# Reshaping an antibody against a lactoylglutathione lyase family enzyme

Our target is a catechol 2,3-dioxygenase-like lactoylglutathione lyase family enzyme from Ilumatobacter fluminis.

Here is the target, whose residues carry no prefix: MYLHCSDLGEVRRCYTDVVGLSEIFVSIEDGVVGYRVGDLQITIEERSDVEPAASGWAKQLGWDGGTATAPSWGIELDAASFVRAVDAATAAGMPCHRAEPQWVGYWSFPVRDPMGNTVELSTTDRNAWSADTE

Here is the starting Fv, its heavy (H:) and light (L:) chains each numbered sequentially: VH: EVQLVQSGAEVKKPGESLRISCKGSGYASSSSLIEWVRQMPGKGLEWMGDITSGTSYKTYSPSFQGHVTISADKSISTAYLQWSSLKASDTAMYYCARLEARYGRIKYYWGQGTLVTVSS VL: DIVMTQTPLSLPVTPGEPASISCKSSQSLSQDEGEVVRLTWYLQKPGQSPQLLIYWNSRRASGVPDRFSGSGSGTDFTLKISRVEAEDVGVYYCQNRSGFQRTFGQGTKLEIK

Computed backbone of the complex, before any changes:
């Protein structure tokens, strides 16, 4: 997957610092960063002709992880990484569809990346999230 | 327990350089965000900017971009705020702060403040 | 930038009576219905660092008495104190924390009459 952004730093803040993905390559000079999520490689390149992200959530009636108008994707994380990423997104002020993860057969936490895409953070571990912890 | 300890008060003259520090402890993650906030005498709070410890990405308020430098040393969990040439209008209290979330519960930790006085 | 405007700037109150502080933003703090609004309230007591009162518009921080409540939507937000106590004296700030800009209001100084 190859995407464009208007600010590589914001992308890295989102995907590296908040979500916690490993940068498989990065070139500040060329304005590019790469991530691997499972078998998928996501490459994001900074371009001067990219407009700022549009608003809106990719959601459907009765399900918040889909879209009626634009593609969205998920990032499945193990339980510990999911909790860390959700809390990091909350602390960073990243746009979130809901204040807390929702169990929908798995834990789902939709966020918006700097390009305006809906990205669903997820984990299948039923015990990963509890609002009553500590 | 998260604690933020700032460097001591400073008395400077216009044109001098200065770097103040904010040392953190009790962090669970290397990916963190430290914010700087200014409070001029008798005035309100002003957000200056922040820095991430992971990629060291910096965000500045437009009012402070080009006037200060925010930096960090991850090896000693310390953030810095620096001026290359102080002005009398830089006289203020400076706070560092960190917002932490755990299972969606928010805590916001503040340093004790560093008073900077710039006078001829 | 989003400008946060607080009213009143000075609020003298008799102990035991309610108080209300308005915070208005220059733009909506949410772009869709249901999106989390990261409107935040702080109290700075005399001579102290600020302390968190309310986050996400209406959630009380740990240890904050239930006489404090936050509400609002769109551009209009309110902090209410149901019964003011002497310990509530200080300056109250709202702050937008949506996105990467962290804009404060001008502050409201709460004083005992």

Every structure and binding outcome is predicted by modelling the interface; none is measured.

## Mutant 1: H:I106K/L:F100S

We begin with H:Ile106, which grazes Thr90, and L:Phe100, which rests against Arg13. Predicted status of H:I106K/L:F100S: affinity greatly diminished, so the start remains our working design. No reliable pose emerges, leaving no contacts to explain the loss. Either hydrophobic side chain may matter.

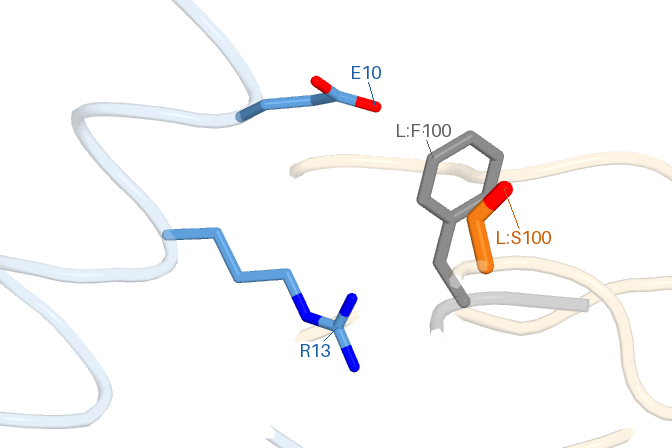
L:F100S, with the old side chain gray, the new one orange, and target residues Glu10 and Arg13 blue. These views use one predicted model apiece and draw its polar contacts as dashes; the text follows the consensus of the predictions, so the two can differ.

## Mutant 2: H:G104R/L:R38S

H:Gly104 hydrogen-bonds to Asp87 through its backbone, while L:Arg38 touches Gly93 and bonds to the Thr90 and Met94 backbones. This mutant is expected to bind about as avidly as the working design, which stays. H:Arg104 reaches Val86, Phe109 and Trp129 and bonds to Thr90, but L:Ser38 loses contact. A gain may be cancelling a loss.

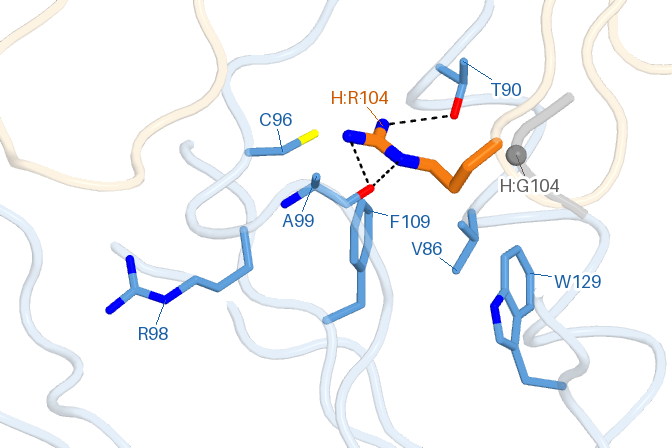
H:G104R among Val86, Thr90, Phe109 and Trp129.

## Mutant 3: H:I106F/L:G34T

Next we change H:Ile106 and L:Gly34, which only brush Thr90 and His97, respectively. The predicted outcome for binding is essentially no change, and we keep neither substitution. H:Phe106 leans on Thr90 and L:Thr34 bonds to His97, but H:Ala101 leaves Thr90 and L:Asp32 leaves Trp57, perhaps offsetting those gains.

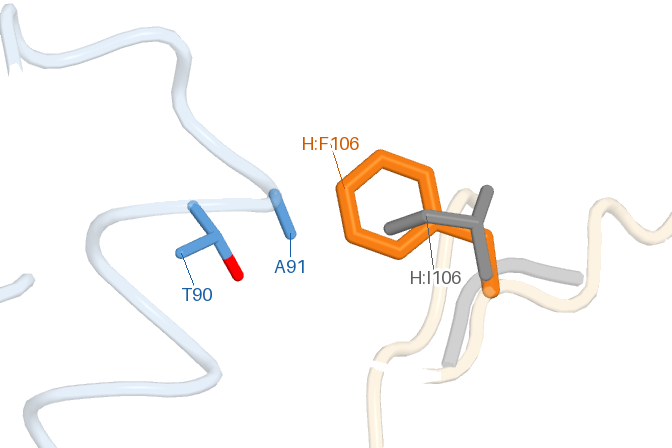
H:I106F beside Thr90 and Ala91.

## Mutant 4: H:Y103F/H:G104L

H:Tyr103 lies against Val83, Trp129 and Thr133, and both it and H:Gly104 make backbone bonds to Asp87. Predicted status of this pair: affinity diminished, so we set it aside. H:Phe103 preserves the tyrosine's contacts and H:Leu104 adds Val86, Thr90, Glu100 and Trp129, while H:Ala101 loses Thr90. These contacts do not readily explain the decline.

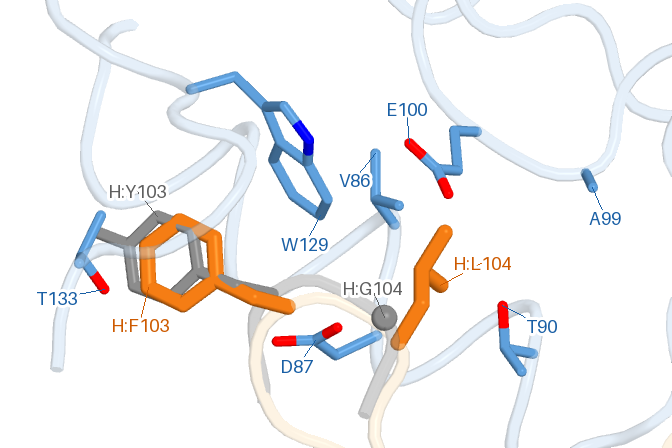
H:Y103F/H:G104L with Val86, Asp87, Thr90 and Trp129.

## Mutant 5: H:R102V/L:G34S

H:Arg102 skims Asp87, and L:Gly34 skims His97. The binder with both substitutions is predicted to bind more avidly, and becomes our working design. L:Ser34 bonds to the Cys96 and His97 backbones. Its neighbour L:Glu35 gains a backbone bond with His97 and a salt bridge with Arg98, though L:Val36 releases Cys96. CDR-L1 may sit better this way, but H:Val102, still marginal to the interface, could also contribute.

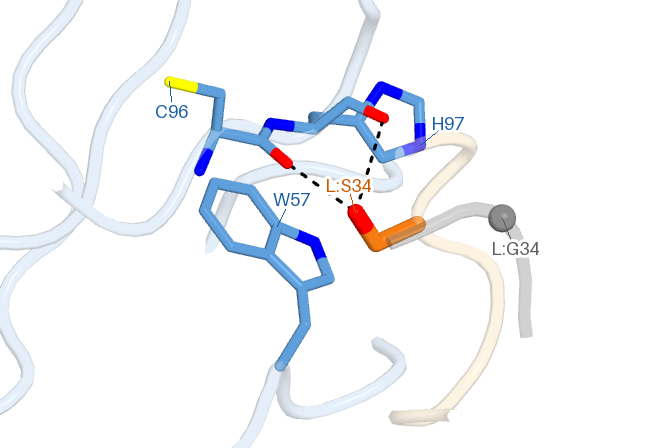
L:G34S near Trp57, Cys96 and His97.

## Mutant 6: H:G54N/H:Y57R

In CDR-H2, we change H:Gly54, just within reach of Asp17, and H:Tyr57, which covers Gly9, Glu10 and Arg13. Computed binding hardly moves, so the working design stands. H:Asn54 bonds to the Asp17 backbone, and H:Arg57 forms salt bridges with Asp17 and Glu23. Repulsion from Arg12 and the lost bond between H:Thr52 and Asp17 may absorb the benefit.

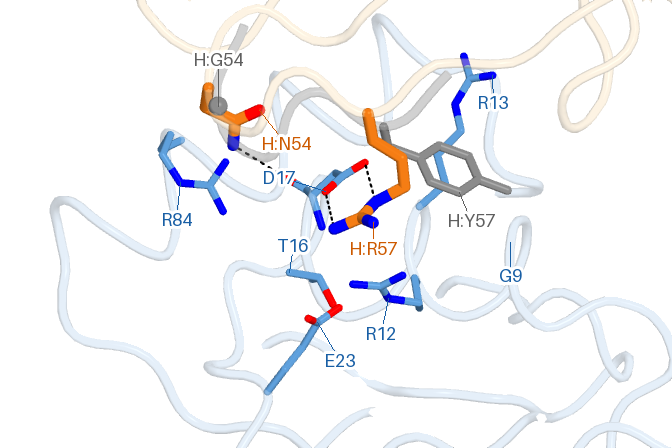
H:G54N/H:Y57R near Arg12, Arg13, Asp17 and Glu23, with the old binder laid onto the new pose.

## Mutant 7: H:T59S/H:V102I/L:D32S

H:Thr59 has no lasting contact, H:Val102 grazes Asp87 and Thr133, and L:Asp32 grazes Gly56 and Trp57. Predicted status of this trio: affinity roughly retained, and we move on without it. The replacements touch the target faintly or not at all, which probably explains the tolerance.

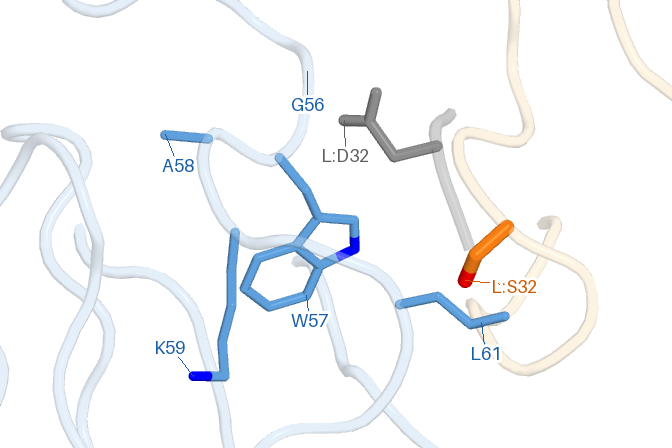
L:D32S near Gly56 and Trp57.

## Mutant 8: H:Y57F/H:G104M

We return to H:Tyr57, over Gly9, Glu10 and Arg13, and H:Gly104, with its backbone bond to Asp87. This mutant is expected to bind more avidly than the working design, and replaces it.

H:Phe57 keeps the same partners. H:Met104 keeps the backbone bond and settles among Val86, Ala99, Glu100, Pro101, Phe109 and Trp129. A flexible, unbranched chain may suit this largely hydrophobic pocket better than leucine does, although neither is tested alone.

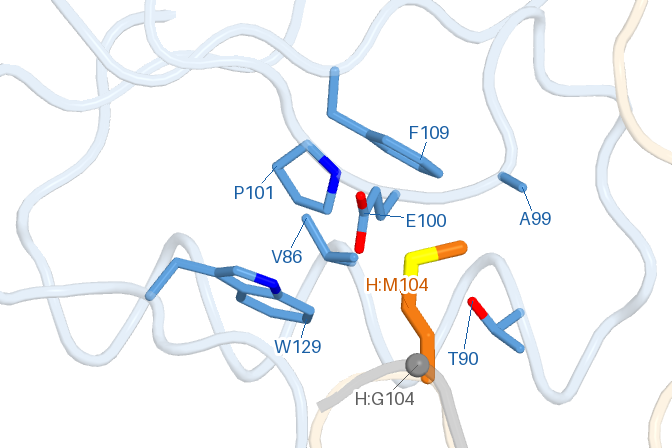
H:G104M among Val86, Ala99, Pro101, Phe109 and Trp129.

## Mutant 9: H:R105Y/L:R59N/L:R102N

Now we replace three arginines. H:Arg105 bonds to the Thr133 backbone, L:Arg59 brushes Ala99, and L:Arg102, close to Arg13, bonds to the Ala92 backbone. The predicted outcome is a steep decline, and we discard the mutant. H:Tyr105 finds Ala131 and Glu134, but neither asparagine holds the target. Losing the Ala92 bond is a plausible cause, though we cannot separate the three substitutions.

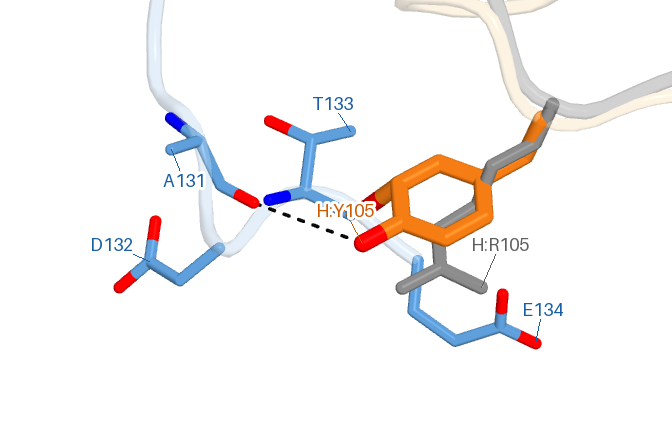
H:R105Y beside Ala131, Thr133 and Glu134.

## Mutant 10: H:T52N/L:D32A/L:W56N

H:Thr52 touches Arg13 and bonds to Asp17; L:Asp32 skims Gly56, Trp57 and Arg112; L:Trp56 lies on Thr90 and Ala99. Predicted status of this set: affinity about level with the working design, which stays. H:Asn52 still bonds to Asp17, the L:Ala32 backbone bonds to Trp57, and L:Asn56 disengages. Gains such as a salt bridge from H:Arg105 to Glu100 may compensate for the missing tryptophan.

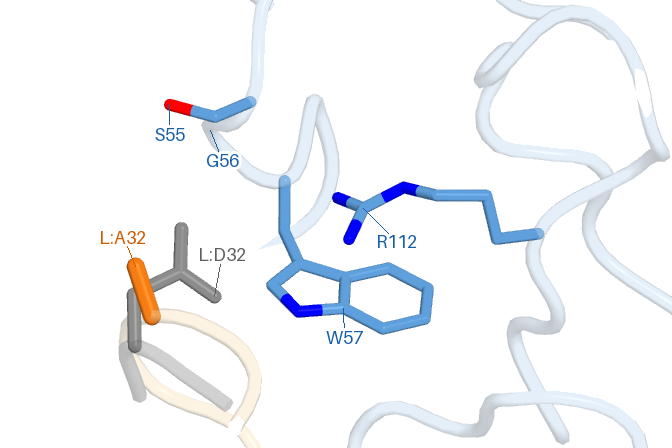
L:D32A near Gly56, Trp57 and Arg112.

## Mutant 11: H:V102I/H:M104R/H:R105K

In CDR-H3, H:Val102 grazes Asp87, H:Met104 fills the Phe109 pocket, and H:Arg105 bonds to the Thr133 backbone. The mutant is predicted to bind about as avidly as the working design, so we leave it behind. H:Ile102 stays peripheral and H:Lys105 loses contact. H:Arg104 occupies the pocket, bonding to Thr90 and the Arg98 and Ala99 backbones; its long aliphatic stem probably stands in for methionine.

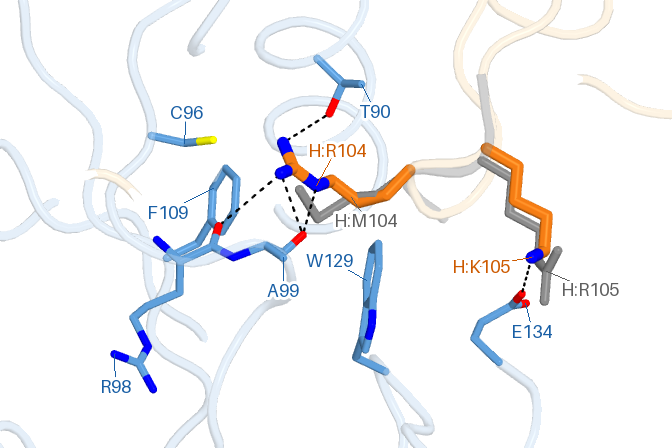
H:M104R/H:R105K with Thr90, Phe109, Trp129 and Glu134.

## Mutant 12: L:R38Y/L:S98L/L:R102K

Here we change L:Arg38, against Gly93 and the Met94 backbone; L:Ser98, which has no stable partner; and L:Arg102, bonded to Ala92 near Arg13. The predicted outcome for binding is an improvement, and we carry all three forward.

L:Tyr38 keeps the Met94 bond while covering Thr90, Gly93 and Met94, and L:Leu98 meets Pro95. L:Lys102 holds the Ala92 backbone without crowding Arg13. Added packing and reduced repulsion may both help.

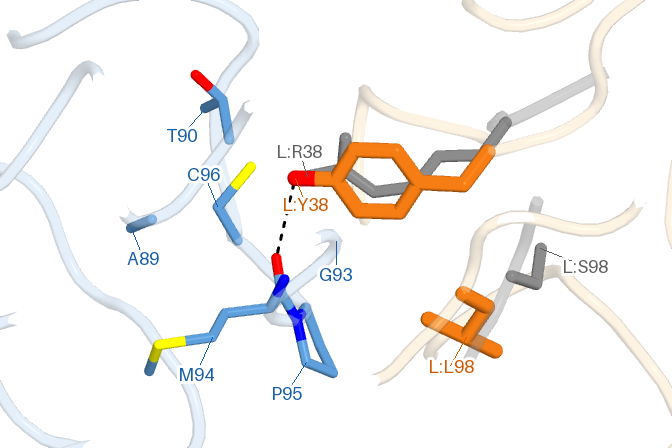
L:R38Y/L:S98L against Thr90, Gly93, Met94 and Pro95.

## Mutant 13: L:E33D/L:G99D

L:Glu33 brushes His97, and L:Gly99 pairs backbone to backbone with Gly93. Predicted status of these two aspartates: affinity diminished, and neither is kept. L:Asp33 bonds to His97, while L:Asp99 retains Gly93 and adds Pro95. However, Arg13 loses its salt bridge with H:Asp50 and its bond with H:Thr52. That may be the cost, as may placing a charge against proline.

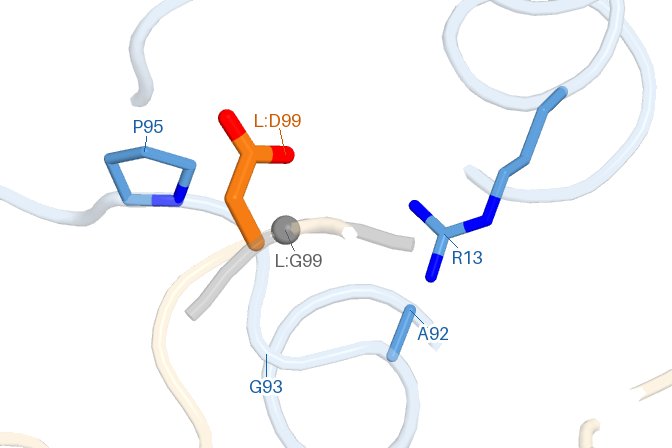
L:G99D with Arg13, Ala92, Gly93 and Pro95.

## Mutant 14: H:K58F/L:K102L

H:Lys58 only skims Arg13, whereas L:Lys102 bonds to the Ala92 backbone. This binder is expected to bind far less avidly than the working design, which stands. Neither new residue makes lasting contact. As in mutant 9, a large drop accompanies loss of the Ala92 bond, suggesting that a long, positive hydrogen-bond donor matters here, though neither mutant isolates it.

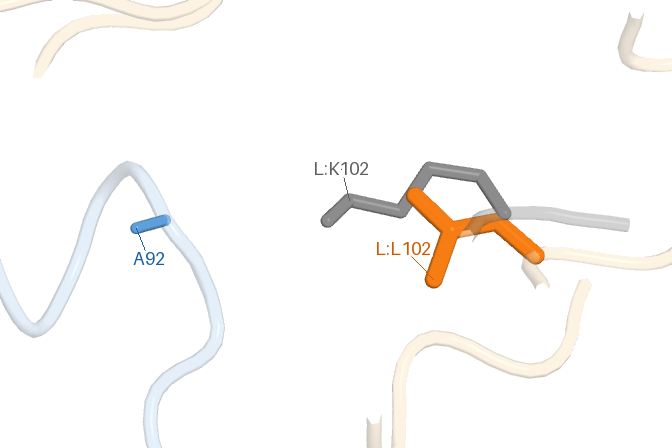
L:K102L beside Ala92.

## What this target wants from a binder

Our best design is mutant 12, which carries H:Y57F/H:R102V/H:G104M/L:G34S/L:R38Y/L:S98L/L:R102K. Its interface is confidently modelled, and its predicted binding is far better than the start's.

Here is its sequence: VH: EVQLVQSGAEVKKPGESLRISCKGSGYASSSSLIEWVRQMPGKGLEWMGDITSGTSFKTYSPSFQGHVTISADKSISTAYLQWSSLKASDTAMYYCARLEAVYMRIKYYWGQGTLVTVSS VL: DIVMTQTPLSLPVTPGEPASISCKSSQSLSQDESEVVYLTWYLQKPGQSPQLLIYWNSRRASGVPDRFSGSGSGTDFTLKISRVEAEDVGVYYCQNRLGFQKTFGQGTKLEIK

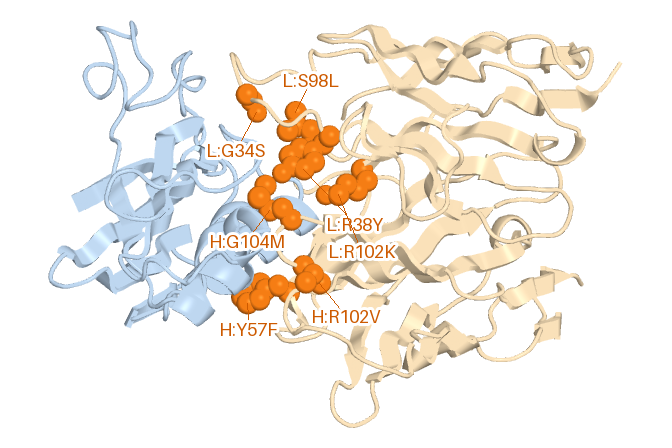
The final complex, with the target pale blue, the binder pale orange, and side chains that differ from the start as orange spheres.

Because substitutions always arrive together, our lessons are inferences. The predictions favor a binder that hydrogen-bonds to the target's backbone from Ala92 to His97, using lysine or arginine at L:102, tyrosine at L:38 and serine at L:34, with leucine at L:98 covering Pro95. They favor a long, flexible side chain at H:104, methionine or apparently arginine, among Val86, Phe109 and Trp129, while the CDR-H3 backbone holds Asp87. Around Arg13, they favor phenylalanines at H:57 and L:100, supported by polar H:Asp50 and H:Thr52.

The predictions disfavor combinations with asparagine or leucine at L:102, serine at L:100 with lysine at H:106, leucine at H:104 with phenylalanine at H:103, and aspartates at both L:33 and L:99. Extra contacts alone do not ensure better predicted binding, so we should always ask what a substitution displaces.